# Editing a nanobody against a papain-family peptidase domain

A tryptophan, with its broad aromatic ring system, is the most distinctive residue of the site examined here. It lies in a loop of the target, a peptidase C1A papain C-terminal domain-containing protein from Euteleostomi. The binder was a 125-residue nanobody, and residues were numbered sequentially along each chain rather than by an antibody scheme. All structures and outcomes were computed, not measured.

Target sequence: VAITFCLPNGTCHYNPATRAATCSKFVELPYADEAALKDAVANIGPVSVAIDAKQPSFFLYRSGVYDDPRCTGDTNHAVLAIGYGTLDGKDFWLVKNSWGEYFGDKGYIRMSRNKGNHCGIASYGSYPQI

Starting nanobody: EVQLVESGGGLVQPGGSLRLSCAASGVTGRIPITGWFRQAPGKGREFVATHYNIDGSGRTNYADSVKGRFTISRDNAGNSVYLQMNSLRAEDTAVYYCLFIEWDDELNMYKEAYWGQGTQVTVSS

Predicted complex (target, then binder):
């Protein structure tokens, strides 16, 4: 049966097959603010971010903290920032890539953190709200 | 629907050569990145080679274990990618998978990654 609903509060009868998700359900983080991204990852949860994934070194990553000085702020790949930490004195973001578990370290890559918004990772962060 | 079909695998003696092909159908957008991965028995899938055609110049990159022996190439008109494998060794035995990464020109972002079903290469006396 057709659901004659629609929308923002999704009254009764909302047909997701015919509707795009509403924009009012996302929070956008301040541009290029790695401290804000850290706070969001710590206090909210996984954050959608965009990165520059055009450098060949990105595809070769297996372990350690990824840091390629050729990486730019011209973002072209959407991934999840799910954590952060420090490895051998290098701050990193724990990133889940969308290319399957065989990419990187079982589908994850540790990307340099607090090094000038490396690969643009903090430029366009967002997360869903409720 | 994009589908990738690998072919060209088989049994070959050490020192021999094989040429793998991967043909894509259903592609409607640009595919700036293609590549080959492989998975030996009991091991994880590992990177072999990539071909980048983002800036029109075409760049290639190879795993150290295959440099100088394998060559990736591409036919953009047919949406096909190839892997020429020379001087094959027993440790090259694996199922080889091709990878295509689609680009969305309107969003200026990578879109979808597609994997093939694999082709077996066996290097044995």
């Amino acid at each position: 049966v057709a659901i004659t609903f629609c929308l923002p509060n999704g009254t009764c009868h909302y047909n997701p097959a015919t509707r795009a998700a509403t924009c009012s359900k996302f929070v956008e983080l301040p541009y290029a603010d790695e401290a804000a991204l850290k706070d969001a990852v710590a206090n909210i949860g996984p954050v959608s971010v965009a990165i520059d994934a055009k450098q060949p070194s990105f595809f070769l990553y297996r372990s350690g903290v990824y840091d390629d000085p050729r990486c730019t702020g011209d973002t072209n790949h959407a991934v999840l920032a799910i954590g952060y930490g420090t490895l051998d004195g290098k701050d990193f973001w724990l990133v889940k890539n969308s290319w399957g578990e065989y990419f990187g370290d079982k589908g994850y890559i540790r990307m340099s953190r607090n090094k000038g918004n490396h690969c643009g990772i903090a430029s366009y962060g967002s997360y869903p709200q409720i | 629907e994009v589908q990738l079909v690998e072919s060209g695998g088989g049994l070959v003696q050490p020192g021999g050569s094989l040429r793998l092909s991967c043909a894509a159908s259903g592609v409607t957008g640009r595919i700036p990145i293609t590549g080959w991965f492989r998975q030996a028995p009991g091991k994880g899938r590992e990177f072999v080679a990539t071909h980048y055609n983002i800036d029109g110049s075409g760049r290639t990159n190879y795993a150290d274990s295959v440099k100088g022996r394998f060559t990736i190439s591409r036919d953009n008109a047919g949406n096909s990618v190839y892997l020429q494998m020379n001087s094959l060794r027993a440790e090259d035995t694996a199922v080889y998978y091709c990878l295509f990464i689609e680009w969305d020109d309107e969003l200026n972002m990578y879109k979808e990654a597609y994997w093939g079903q694999g082709t077996q290469v066996t290097v044995s006396s």

## Tyr110→Gly

Tyr110→Gly, in the binder's CDR3, was predicted to come out behind the starting design. Neither molecule could be placed reliably on the target, so contacts offered no explanation. Tyrosine was retained.

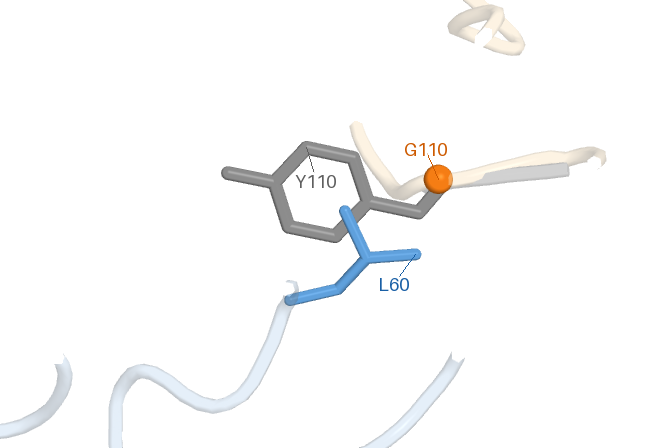
Tyr110→Gly near target Leu60, with the old binder laid onto the new pose (old side chain gray, new orange, target residues blue). In every panel, a dashed line is a polar contact in that particular model; the discussion ignores those that don't recur across predictions.

## Ile33→Val + Lys111→Arg

The Ile33→Val + Lys111→Arg variant was expected to bind more tightly than the starting design. A credible pose emerged, with Val33 in CDR1 resting against the target's helical Phe59 and Arg111 in CDR3 grazing target Trp99. Both edits were conservative, and neither could be credited alone. The pair was carried forward.

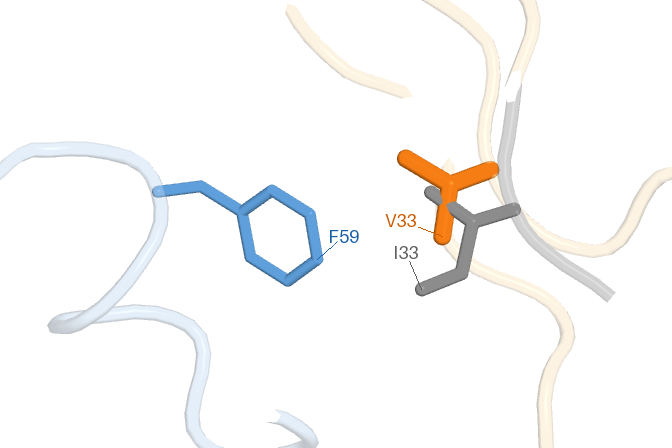
Ile33→Val beside target Phe59.

## Ile101→Val + Met109→Ser

Modelling indicated that Ile101→Val + Met109→Ser greatly weakened the interface relative to the best design so far. In CDR3, Ile101 had lain against target Phe59 and Trp99, and Met109 against the target strand at Asn76, His77 and Ala78. The variant had no dependable pose. Shortening both side chains probably removed useful nonpolar packing, though their effects could not be separated.

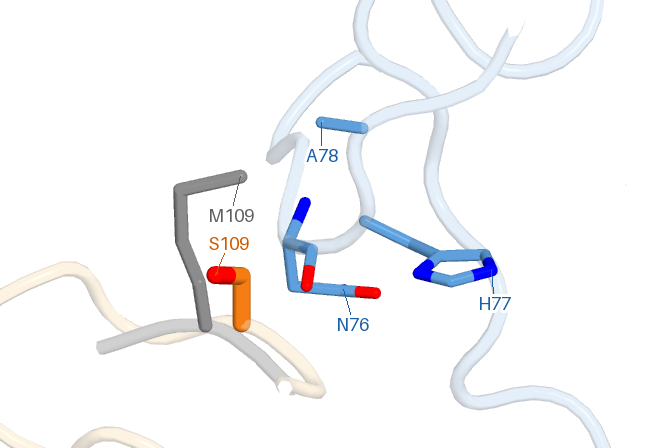
Met109→Ser, laid onto the earlier pose, with target Asn76, His77 and Ala78.

## Tyr110→Asn

Tyr110→Asn was predicted to fall far behind the best design so far. The binder's tyrosine had nestled among target Ala53, Lys54, Phe59, His77 and Trp99, its backbone hydrogen-bonded to that of target Asn76. With asparagine, placement became uncertain, suggesting that a small amide could not replace a ring in this aromatic pocket.

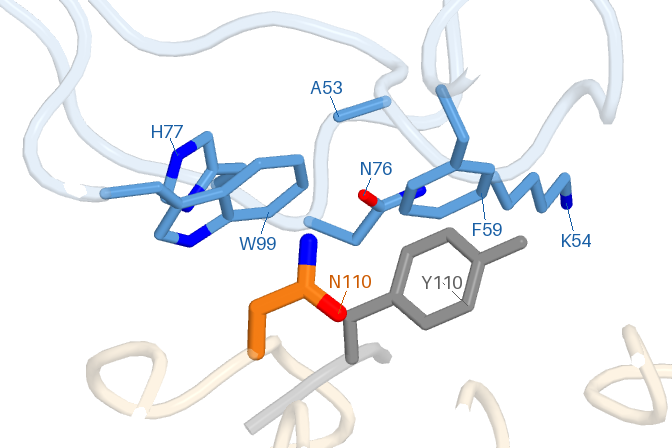
Tyr110→Asn among target Ala53, Lys54, Phe59, Asn76, His77 and Trp99.

## Tyr110→Gln

The Tyr110→Gln variant was expected to bind much less tightly than the best design so far. It too lacked a reliable pose. Glutamine reaches farther than asparagine, but length apparently did not substitute for the flat face that tyrosine had offered target Phe59, His77 and Trp99.

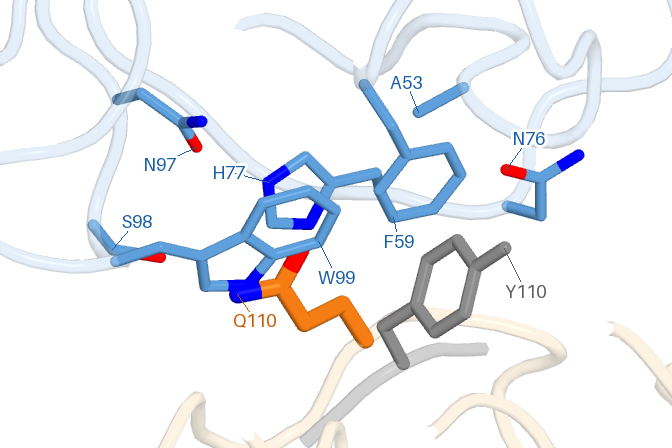
Tyr110→Gln, laid onto the earlier pose, with target residues including Phe59, His77 and Trp99.

## Val33→Met

In the model, Val33→Met weakened the interface relative to the best design so far. The CDR1 valine had leaned on target Phe59, whereas the methionine variant could not be positioned with confidence. A long, flexible side chain may have fitted less well there than a compact one.

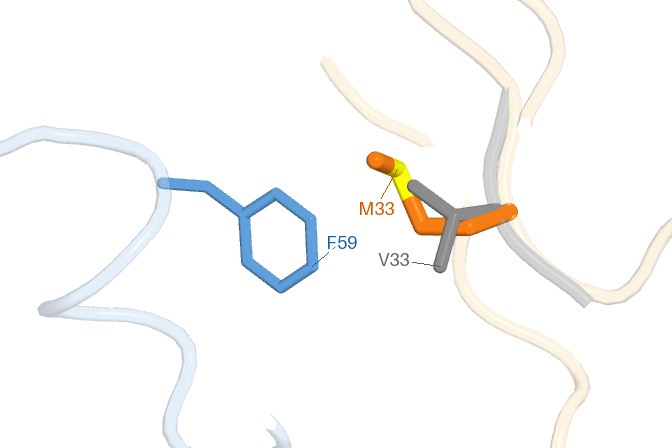
Val33→Met, laid onto the earlier pose, beside target Phe59.

## Tyr52→Val + Tyr110→Asp

Tyr52→Val + Tyr110→Asp was predicted to trail the best design so far by a wide margin. Tyr52 in CDR2 had covered target Pro56 and Phe59, while binder Tyr110 had occupied the aromatic pocket. No trustworthy pose remained. Losing both rings and burying a carboxylate could each have been costly, but the blame could not be divided.

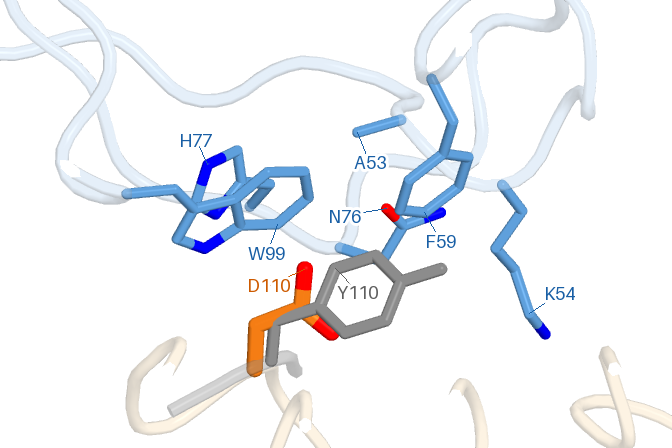
Tyr110→Asp, laid onto the earlier pose, with target residues including Lys54, Phe59 and Trp99.

## Tyr110→Trp

The Tyr110→Trp variant was expected to bind much more tightly than the best design so far. Tryptophan kept the tyrosine's packing partners and its backbone bond to target Asn76, while adding packing against Asn76 and a hydrogen bond to the backbone of target Ala53. The indole plausibly filled the pocket better while supplying a well-placed NH donor.

Elsewhere, binder Arg59 reached target Pro56 and binder Arg111 gained a backbone hydrogen bond to target Trp99, although binder Met109 left target Ala78. The edit was carried forward.

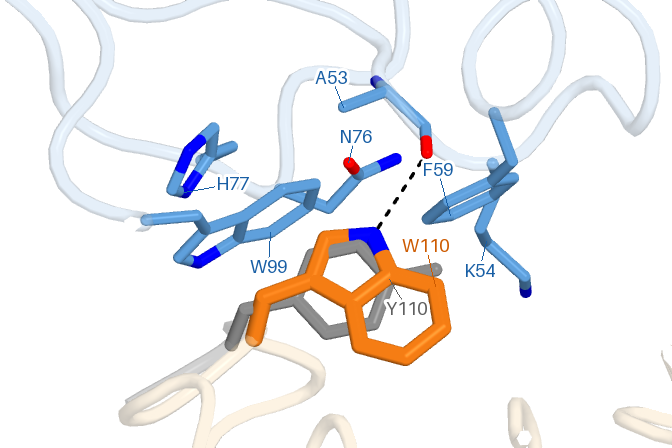
Tyr110→Trp among target Ala53, Lys54, Phe59, Asn76, His77 and Trp99.

## Met109→Gln

Modelling indicated that Met109→Gln left a much weaker interface than that of the best design so far. The CDR3 methionine had contacted target Asn76 and His77, but glutamine kept only Asn76. Since the side chains are similar in length, the histidine ring probably favored a thioether over a polar amide.

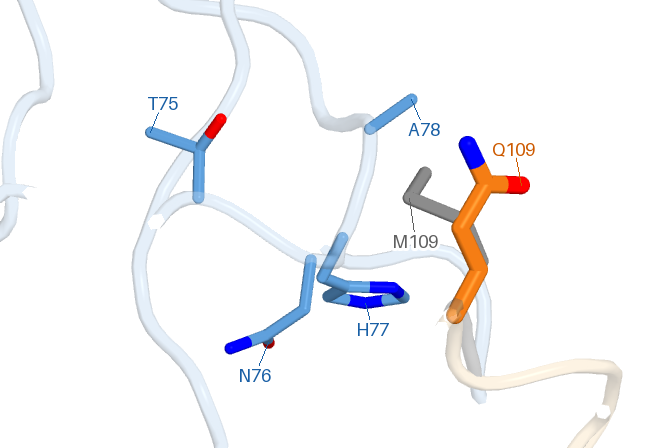
Met109→Gln beside target Thr75, Asn76, His77 and Ala78.

## Ile101→Arg

Ile101→Arg was predicted to come out far behind the best design so far. The CDR3 isoleucine had pressed against target Phe59 and Trp99, and the variant had no convincing placement. A long, charged side chain was likely hard to bury on this hydrophobic patch.

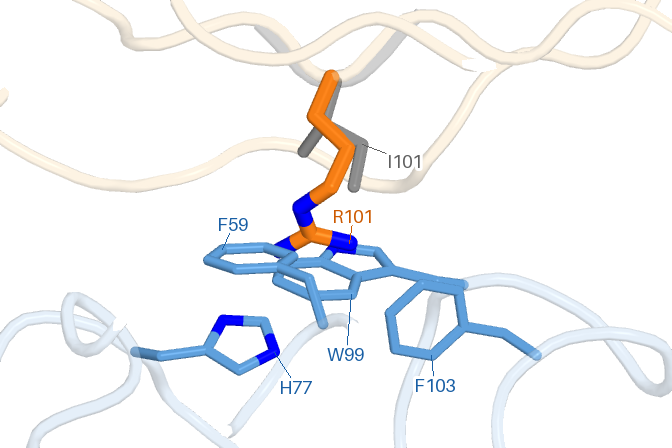
Ile101→Arg, laid onto the earlier pose, with target Phe59, His77, Trp99 and Phe103.

## Ala113→Trp

The Ala113→Trp variant was expected to bind far less tightly than the best design so far. The CDR3 alanine had touched target Trp99, and tryptophan also reached target Phe59 and Phe103. However, binder Leu99, Ile101 and Met109 lost their packing against target Phe103, Trp99 and His77, respectively. The added bulk seemed to win contacts by displacing its neighbors.

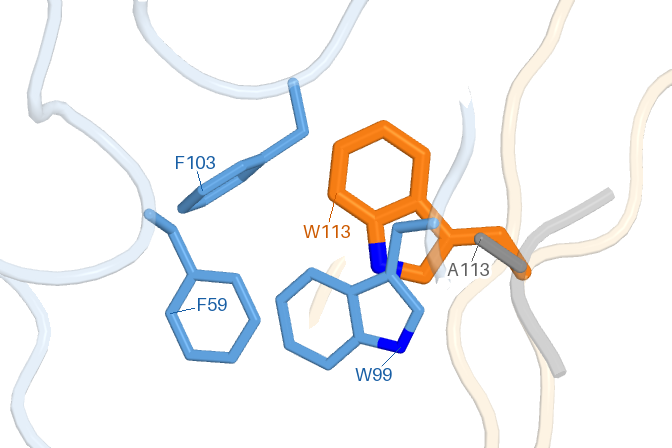
Ala113→Trp against target Phe59, Trp99 and Phe103.

## Trp103→Asn

In the model, Trp103→Asn sharply weakened the interface relative to the best design so far. This CDR3 tryptophan had spanned target Lys54 and Asn76, and without it the pose became uncertain. Asparagine was presumably too small to cover the same surface.

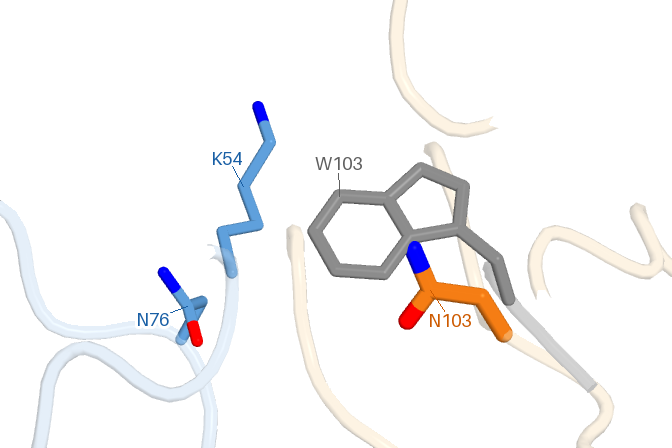
Trp103→Asn, laid onto the earlier pose, with target Lys54 and Asn76.

## Val33→Ile

Val33→Ile, a reversion in CDR1, was predicted to fall behind the best design so far. Either residue met target Phe59, but with isoleucine, binder Trp110 lost packing against target Asn76 and framework Trp115 lost its hydrogen bond to the backbone of target Trp99. The extra carbon may have nudged the binder out of position, suggesting that valine had contributed to the earlier paired gain.

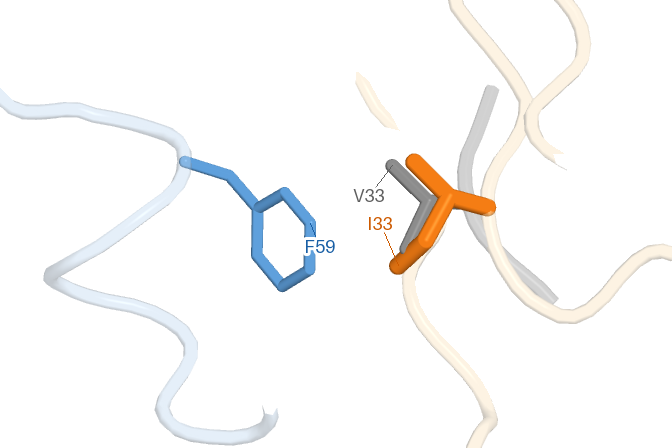
Val33→Ile beside target Phe59.

## Asn108→His

The Asn108→His variant was expected to bind much more weakly than the best design so far. The CDR3 asparagine had only brushed target Thr75 and Asn76. Histidine skimmed Asn76 alone, and binder Arg59 parted from target Pro56. These small changes did not explain so large a decline.

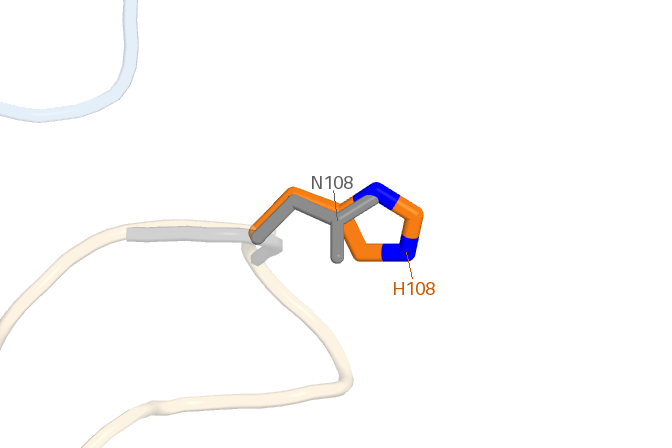
Asn108→His, with no target residue close enough to be drawn.

## Ile54→Leu

Modelling indicated that Ile54→Leu strengthened the interface relative to the best design so far. This CDR2 position lay against target Lys54 before and after, while binder Tyr52 stopped packing against that lysine. The contacts did not account for the gain. The edit was kept.

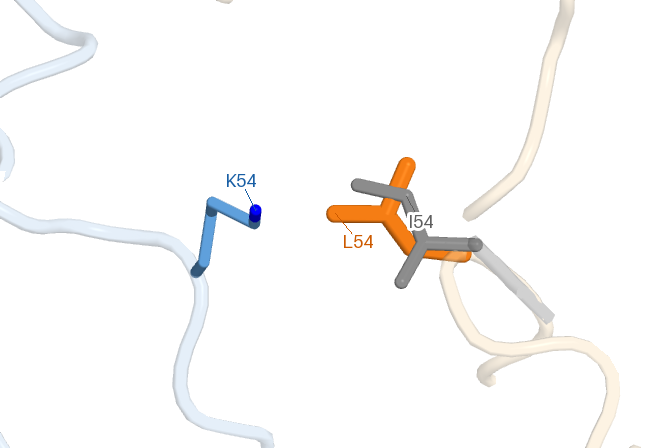
Binder Ile54→Leu beside target Lys54.

## Ile33→Val + Ile54→Leu + Tyr110→Trp + Lys111→Arg

The best design overall combined these edits. It was predicted to be far better than the start, and its interface was modelled with confidence.

Final nanobody: EVQLVESGGGLVQPGGSLRLSCAASGVTGRIPVTGWFRQAPGKGREFVATHYNLDGSGRTNYADSVKGRFTISRDNAGNSVYLQMNSLRAEDTAVYYCLFIEWDDELNMWREAYWGQGTQVTVSS

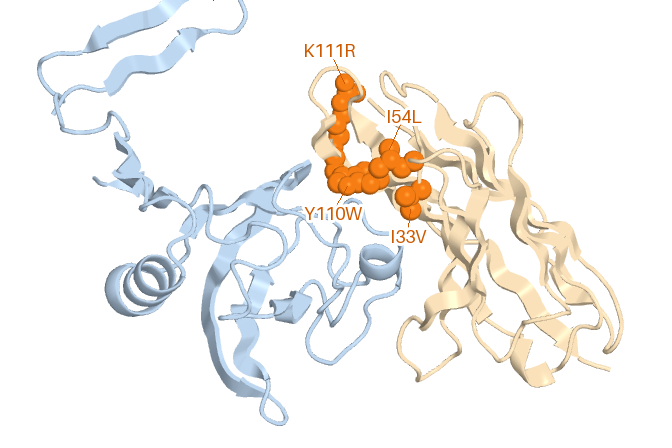
The final complex, with the target pale blue, the binder pale orange and side chains that differ from the start as orange spheres.

## What the predictions favored

The predictions favored a hydrophobic CDR3 spread over target Phe59, His77, Trp99 and Phe103. Binder position 110 called for a large aromatic residue, best of all tryptophan, which combined packing with a hydrogen bond to the target backbone. Around it, the preferred binder residues were aliphatic Ile101, aromatic Trp103, nonpolar Met109 and small Ala113. Asn108 was preferred to histidine for unclear reasons, and Arg111 was never assessed alone.

Outside CDR3, compact valine suited binder position 33, and leucine outperformed isoleucine at 54. Binder Tyr52 covered target Pro56 and Phe59 and hydrogen-bonded to the backbone of target Lys54. Framework Trp115 met target Tyr102 and Phe103, and framework Phe37 and Phe47 met target Arg62, although none of these framework residues was varied.

The predictions disfavored polar or charged replacements at binder positions 101, 103, 109 and 110, as well as extra bulk at 33 and 113. A larger side chain helped where it added contacts while leaving those of its neighbors largely intact.